Mutating a nanobody against a PilZ domain-containing protein

A phenylalanine presents its aromatic ring from a strand of the target, a PilZ domain-containing protein from an uncultured Oscillibacter species. A glutamate-bearing loop follows it, and valine, proline and leucine side chains lie nearby. The binder is a nanobody, numbered here sequentially rather than by an antibody scheme. Every structure and binding outcome below comes from computation, not experiment.

Target sequence: MQMKERRKHSRITVNERAWIYHFEESASPSNLEDCLIVDISESGACIQCATCHQEGQPIAFTCQEIMENGLRPVVGVVMWSRRHAEGCWRHGIQFLGLSTQMLRRIQDQVIRAAGKGPGPDGK

Starting nanobody: EVQLVESGGGLVQPGGSLRLSCAASGRTSSIRFAGWFRQAPGQEREFVALILFSTGRTDYSDSAKGRFTISRDNAKNTVYLQMNSLKPEDTGVYFCAAAVKGRRPQVYWGQGTQVTVSS

Computed backbone of the complex, before any changes:
């Protein structure tokens, strides 16, 4: 296998709208919590929302690109939680149980949605 | 600190059923959730099912929904995966994982149990 520039993927700032599924409530869409995917990498993401999710809890989130492509919400574990500002918490998420290909597809879709946005020829 | 041992895998015909067990030992009272993941040859592990220990709530992958049931027996410290209507694409090594409460979250994995669905 040849050496590749892909030895690591840094976190990419995306600031993309997303929704958290609360495992302790109904899984219906009416129980989703608004959040922001602040950044994303091959192994995790930083998720910002009004609720403090405790370290060690499972978390699942989705966004429009994930839903439109028929993909399941991303499942992970909360590795850290920090207050970012008044009424605003950020969470470090380690992804669980997704294939490398699936993780890459989700990343590419979220990055594309976050406003790389050129349609034909840069629009 | 937490040890997980899977069992119940085997060879089964398409349409058949298997029940996997994940026996937990050690500091099991600190487990926040447990789940099942599977890995086919040449692929990464993928999520199958999880269960929250606080509420008993469950979640499933699309491929598992309707066919698999995750459950828990607190008295035996055991998490189960009942797999029905098995298909060849369900073939793989099934791993149990548990996320443990602490100063830093830790995830423990079992050794895996092989499930082979073949005629």
């Amino acid at each position: 296998m040849q050496m590749k520039e892909r030895r690591k993927h840094s976190r990419i700032t995306v600031n993309e709208r997303a929704w958290i599924y609360h495992f302790e409530e109904s899984a219906s869409p009416s129980n989703l919590e608004d959040c922001l995917i602040v950044d994303i990498s091959e192994s995790g993401a930083c998720i910002q929302c009004a609720t403090c999710h405790q370290e060690g809890q499972p978390i699942a989130f989705t966004c429009q690109e994930i839903m439109e492509n028929g993909l399941r919400p991303v499942v992970g574990v909360v590795m850290w939680s920090r207050r970012h500002a008044e009424g605003c918490w950020r969470h470090g998420i380690q992804f669980l149980g997704l294939s490398t290909q699936m993780l890459r597809r989700i990343q590419d879709q979220v990055i594309r949605a976050a406003g790389k946005g050129p349609g034909p020829d840069g629009k | 600190e937490v040890q997980l041992v899977e069992s119940g895998g085997g060879l089964v015909q398409p349409g058949g059923s298997l029940r996997l067990s994940c026996a937990a030992s050690g500091r099991t009272s600190s487990i926040r959730f447990a789940g099942w993941f599977r890995q086919a040859p040449g692929q990464e592990r993928e999520f199958v099912a999880l269960i929250l220990f606080s509420t008993g709530r469950t979640d499933y992958s699309d491929s598992a929904k309707g066919r698999f049931t995750i459950s828990r027996d607190n008295a035996k410290n055991t998490v189960y995966l009942q797999m029905n209507s098995l298909k060849p694409e369900d073939t793989g090594v099934y791993f149990c994982a548990a996320a443990v409460k602490g100063r830093r979250p830790q995830v423990y994995w079992g050794q895996g149990t092989q499930v082979t669905v073949s005629s």

Each mutant is built from, and compared with, the best design so far, called the baseline. Mutations are always in the nanobody.

The first mutant has arginine in place of Leu50 and isoleucine in place of Thr55, both in CDR2. Leu50 rests on the target's phenylalanine, Phe23, and Thr55 on its Glu24. Predicted binding is far weaker, and no reliable pose emerges. A charge beside the ring may be costly, though the two mutations cannot be separated.

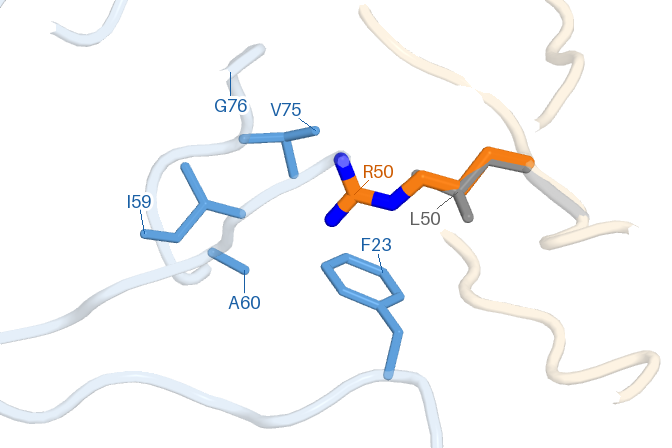
Arginine at 50, overlaid on the earlier pose near target Phe23 and Val75, with the old side chain gray, the new one orange and target residues blue. Each close-up shows one of several predicted models, with close polar atoms joined by dashes; a bond that most other predictions lack is treated as absent in the text.

Next come leucine in place of Phe33 and valine in place of Leu52. Phe33, in CDR1, contacts the target's Gln57, Pro58, Val77 and Leu96, while Leu52, in CDR2, meets its Phe23, Glu24 and Pro58. The modelled interface deteriorates sharply, leaving the pose uncertain. Both replacements are smaller and probably leave nonpolar surface uncovered.

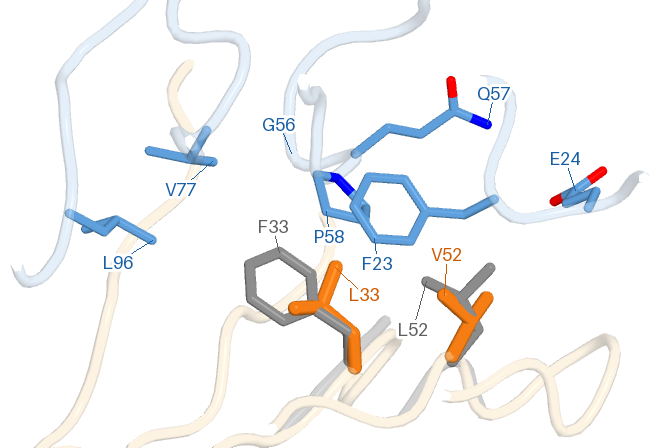
Leucine at 33 and valine at 52, overlaid on the earlier pose near target Phe23, Pro58, Val77 and Leu96.

Aspartate in place of that same Leu52 is paired with glutamine in place of Ala99, a CDR3 residue that grazes the target's Gly56. This mutant ranks far lower and has no dependable pose. A carboxylate plausibly fits poorly between the target's ring and its acidic Glu24.

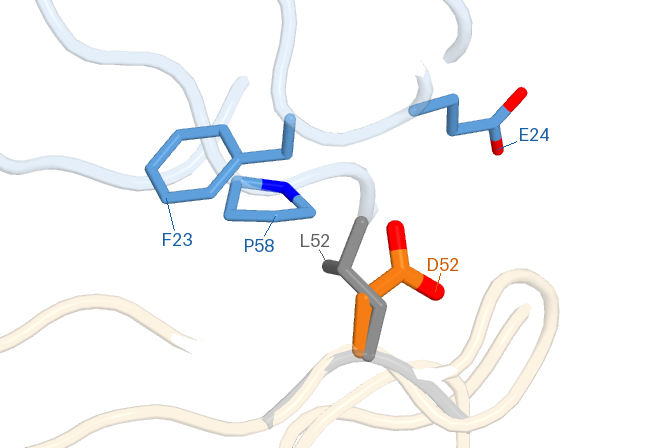
Aspartate at 52, overlaid on the earlier pose near target Phe23, Glu24 and Pro58.

Serine in place of Val100 alters a CDR3 residue with no consistent target contact. Predicted binding is stronger, and this becomes the baseline. The serine only brushes the target's Gly56, but the binder's Ala99 now meets Val77 and its Trp109 meets Leu96, while Phe33 leaves Gln57. The benefit seems indirect, perhaps from the loop settling differently.

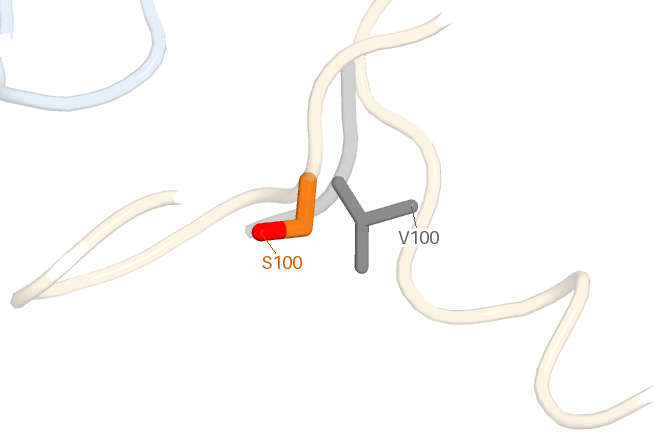
Serine in place of Val100, with no target residue close enough to be drawn.

The next mutant carries histidine in place of Arg32 and methionine in place of Val107. Arg32, in CDR1, hydrogen-bonds to the target's Gln54 and Glu55 backbone and lies along Gly56 and Gln57. Val107, in CDR3, touches target Val77. The result ranks much lower, without a trustworthy pose. Histidine lacks arginine's reach and is mostly uncharged, although methionine may share the blame.

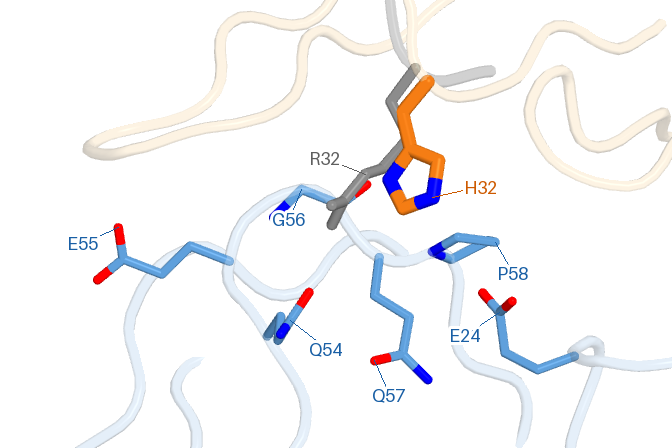
Histidine in place of Arg32, near target Gln54, Glu55, Gly56 and Gln57.

Isoleucine in place of Leu50 and asparagine in place of Leu52 change two residues that both sit against the target's Phe23 and Pro58. Predicted binding is much weaker. Ile50 keeps those contacts, but Asn52 holds none, and the binder's Arg32 and Arg57 lose packing on Gln57 and Glu25 respectively. The polar asparagine is the likelier cause.

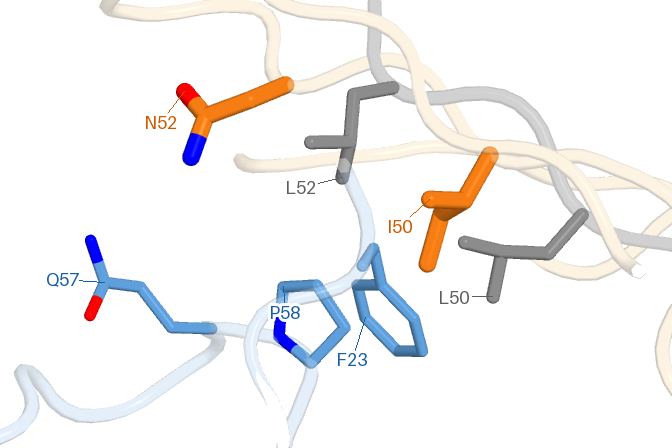
Isoleucine at 50 and asparagine at 52, near target Phe23, Gln57 and Pro58.

Aspartate in place of Leu52, over the target's Phe23 and Pro58, now comes with proline in place of Arg103, a CDR3 residue just reaching target Glu55. The modelled interface deteriorates badly, and the pose is unresolved. With a similar result beside two different partners, aspartate looks suspect, though it is never tested alone.

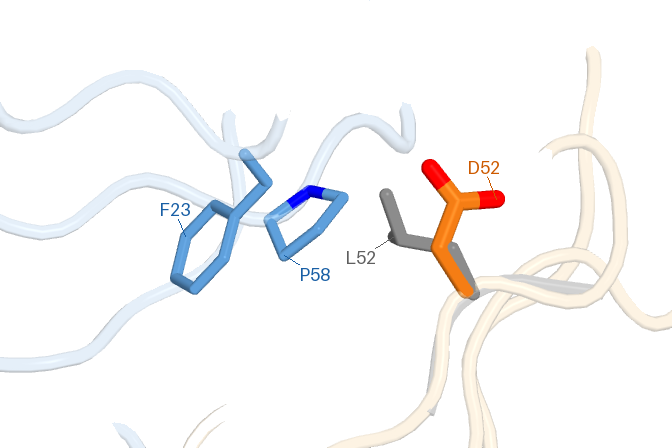
Aspartate at 52, overlaid on the earlier pose near target Phe23 and Pro58.

Methionine in place of Arg57 changes a CDR2 residue that lies along the target's Glu24 and Glu25 and hydrogen-bonds to their backbone. The mutant ranks lower. Methionine touches Phe23 instead, and the binder's Phe37 loses Gly97. Length alone is apparently not enough, since methionine offers the acidic loop neither a charge nor a side-chain hydrogen-bond donor.

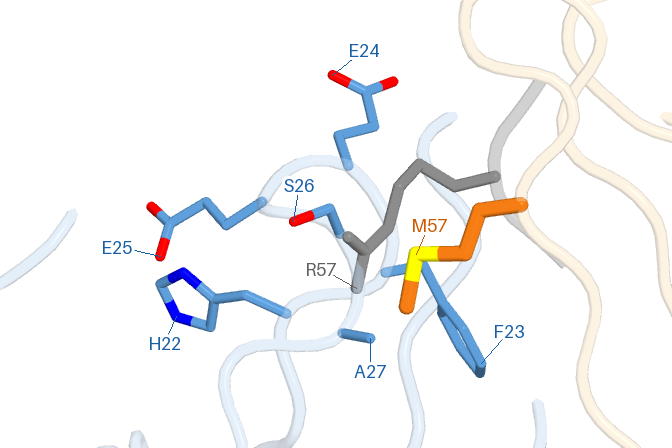
Methionine in place of Arg57, near target Phe23, Glu24 and Glu25.

Threonine in place of Val107 puts a hydroxyl on a side chain that contacts the target's Val77. Predicted binding is weaker. Thr107 sits against Leu96 instead, and the binder's Leu52 picks up Glu24. The two side chains are similar in shape, so added polarity on a nonpolar patch is the probable cost.

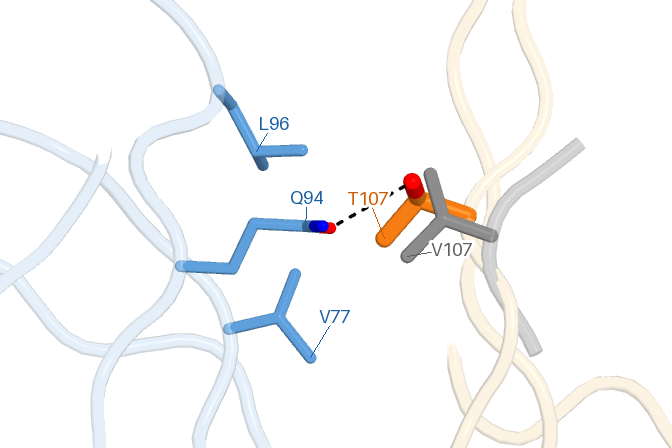
Threonine in place of Val107, near target Val77, Gln94 and Leu96.

Another mutant combines proline in place of Thr58, a CDR2 residue clear of the target, with valine in place of Ala99, which touches target Val77. The modelled interface improves, and both mutations join the baseline. Val99 stays on Val77 and the proline makes no lasting contact. The binder's Leu52 gains Glu24 and its Val107 gains Leu96, while Arg57 loses packing on Glu25. Valine may fill space better, or proline may stiffen CDR2.

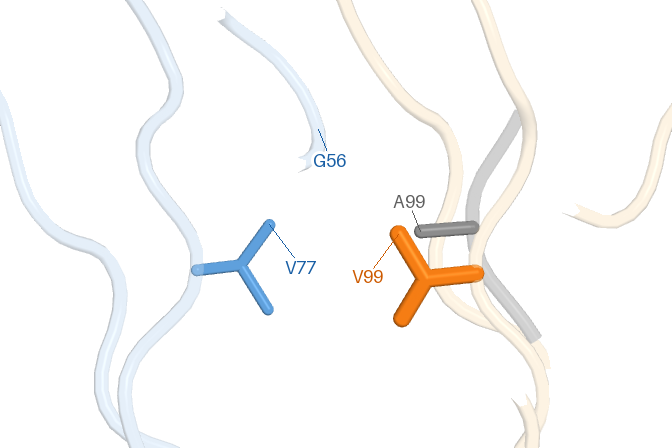
Valine in place of Ala99, near target Gly56 and Val77.

Leucine in place of Val99 enlarges the residue on the target's Val77, and proline in place of Arg103 changes the one skimming its Glu55. This pair ranks far lower. Leu99 reaches Gly56 as well as Val77, Pro103 stays off the target, and the binder's Arg32 loses Gln54, Gly56 and Gln57. Leucine may crowd Arg32 out, or proline may distort CDR3.

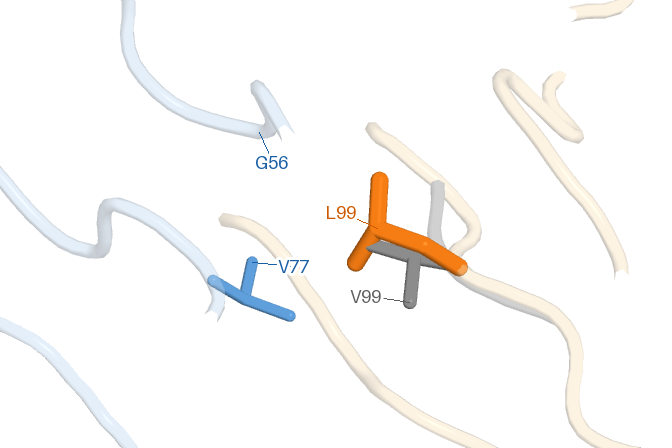
Leucine in place of Val99, near target Gly56 and Val77.

Now consider tryptophan in place of Phe33 and phenylalanine in place of Leu52. Phe33 covers the target's Pro58, Val77 and Leu96, and Leu52 its Glu24 and Pro58. Predicted binding is stronger, and the pair is carried forward. Trp33 keeps the old contacts and adds a hydrogen bond to the Gly56 backbone, while Phe52 spreads across Phe23, Glu24, Glu25 and Pro58. Target Glu25 also gains a salt bridge from Arg32, and packing and a backbone hydrogen bond from Thr55. Larger rings probably fill the site better, and tryptophan brings a donor that phenylalanine lacks.

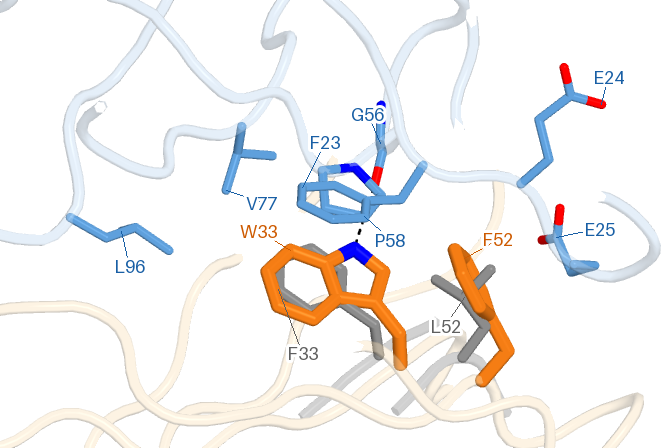
Tryptophan at 33 and phenylalanine at 52, near target Phe23, Glu25, Gly56, Pro58 and Leu96.

Glycine in place of both Leu50 and Arg57 removes two side chains. Leu50 lies on the target's Phe23 and Pro58, while Arg57 runs along Glu25, Ser26 and Ala27, bonding to the Ala27 backbone. The modelled interface deteriorates greatly. The nanobody adopts another pose, with Gly50 out of contact and Gly57 barely reaching target Arg72. These side chains likely help hold the orientation.

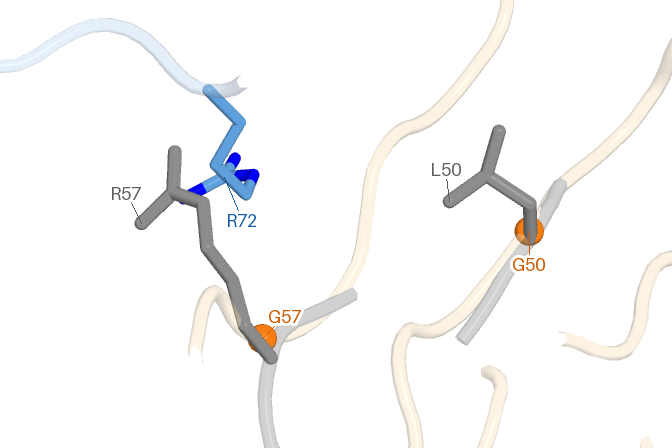
Glycines at 50 and 57 near target Arg72, with the old binder overlaid on the new pose.

Glutamine in place of Leu50, on the target's Phe23 and Pro58, is joined by arginine in place of Ser54, a CDR2 residue at the edge of target Glu25. Predicted binding is far weaker, with no convincing pose. Arginine might seem suited to a glutamate, but any benefit could be masked by making position 50 polar.

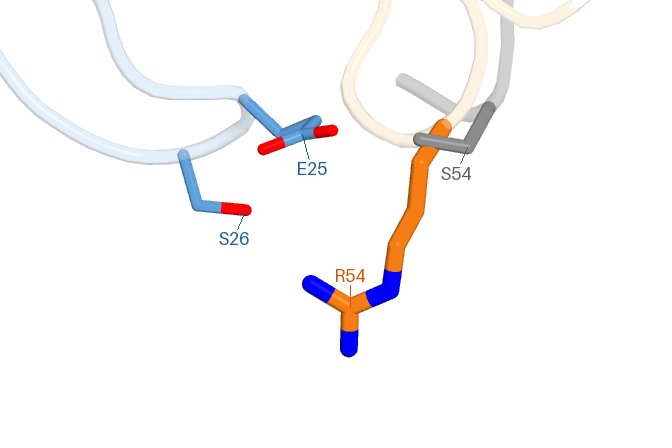
Arginine at 54, overlaid on the earlier pose near target Glu25 and Ser26.

Serine in place of Arg57 shortens the residue lying along the target's Glu25 to Ala27, and leucine in place of Val107 enlarges one loosely touching its Val77, Gln94 and Leu96. The mutant ranks lower. Ser57 only skims the loop and loses the hydrogen bond. That probably outweighs the new packing of Leu107 on Leu96, binder Phe47 on Phe23 and Val99 on Gly56.

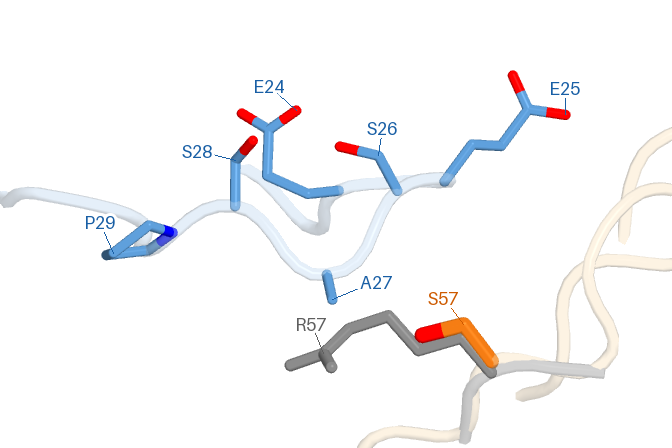
Serine in place of Arg57, near the target loop from Glu24 to Pro29.

Lysine in place of Arg57 puts another side chain at the same contact with the target's Glu25, Ser26 and Ala27. Predicted binding is essentially unchanged, so the baseline keeps arginine. Lysine preserves the packing and hydrogen-bonds to the backbone of Glu24 and Ala27. Together with the methionine and serine mutants, this suggests a need for a long, positively charged donor.

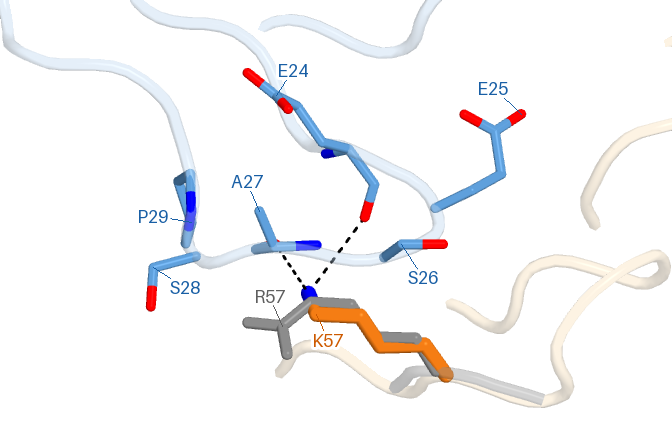
Lysine in place of Arg57, near the target loop from Glu24 to Pro29.

Leucine in place of Phe52, which spans the target's Phe23 to Glu25 and Pro58, comes with tyrosine in place of Ser54, which grazes Glu25. The modelled interface deteriorates. Leu52 retains only Glu24 and Pro58, and Tyr54 finds no stable contact. The binder's Arg32 and Thr55 lose their bonds to Glu25, and its Glu46 loses a salt bridge to Arg72. The ring at 52 may support this network, though tyrosine could also disturb it.

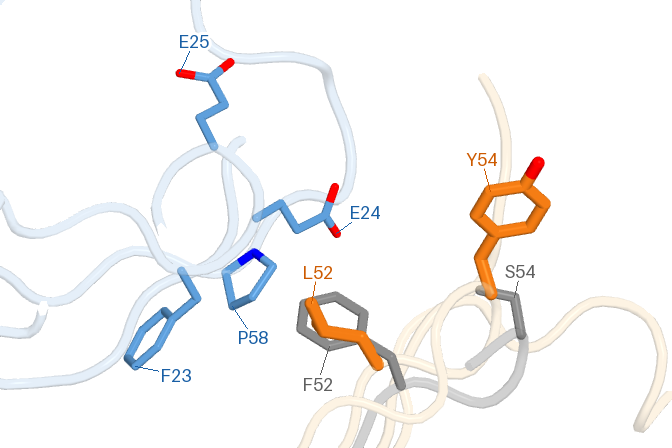
Leucine at 52 and tyrosine at 54, near target Phe23, Glu24, Glu25 and Pro58.

Methionine in place of Trp33 changes the residue that covers the target's Pro58, Val77 and Leu96 and bonds to its Gly56 backbone. It ranks far lower, and no pose can be assigned with confidence. This single mutation suggests that being hydrophobic is insufficient here. A broad, rigid ring seems to matter, since phenylalanine supports a pose even without the hydrogen bond.

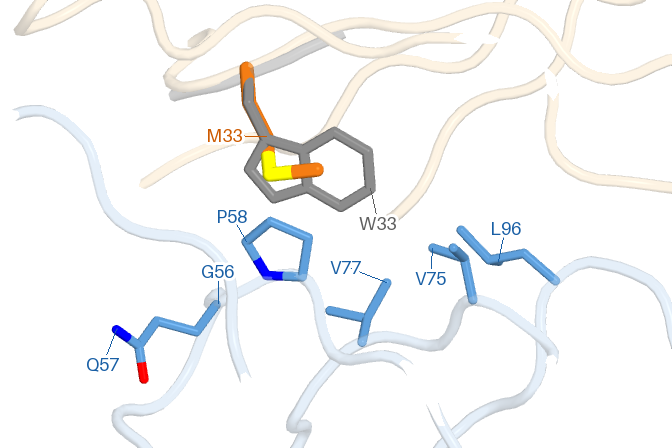
Methionine at 33, overlaid on the earlier pose near target Gly56, Pro58, Val77 and Leu96.

The best design overall is therefore the baseline carrying Trp33, Phe52, Pro58, Val99 and Ser100. Its modelled interface is confident, and its predicted binding is far stronger than that of the starting nanobody.

Final nanobody: EVQLVESGGGLVQPGGSLRLSCAASGRTSSIRWAGWFRQAPGQEREFVALIFFSTGRPDYSDSAKGRFTISRDNAKNTVYLQMNSLKPEDTGVYFCAAVSKGRRPQVYWGQGTQVTVSS

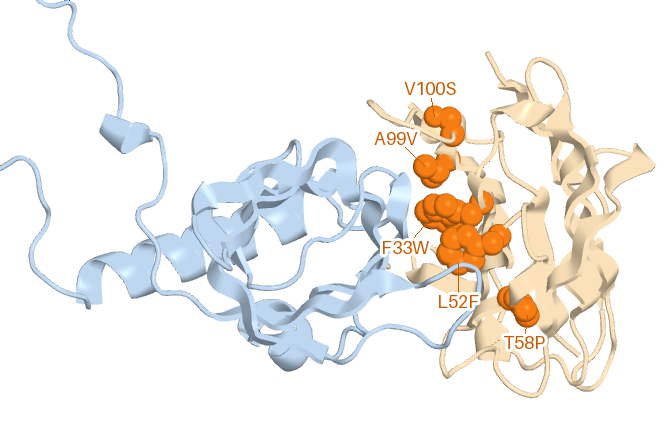
The final complex, with the target pale blue, the binder pale orange and the side chains that differ from the start as orange spheres.

Against this target, the predictions favor a hydrophobic center with aromatic rings. Binder position 33 suits tryptophan over the target's Pro58, Val77 and Leu96, while phenylalanine at 52 and leucine at 50 cover its Phe23 and Pro58. In CDR3, valines at 99 and 107 suit the patch around target Val77, and serine is preferred to valine at 100. The binder's framework residues Phe37, Phe47 and Trp109 extend the nonpolar contact over Val75 and Leu96.

Around that center, the predictions favor long, positive side chains: arginine at 32, paired with the target's Glu25, and arginine or lysine at 57, bonding to the loop backbone. They disfavor a non-aromatic residue at 33, an uncharged one at 57 and threonine at 107. Small or polar residues at 50 and 52, leucine at 99 and proline at 103 also look best avoided, although that evidence comes only from paired mutations.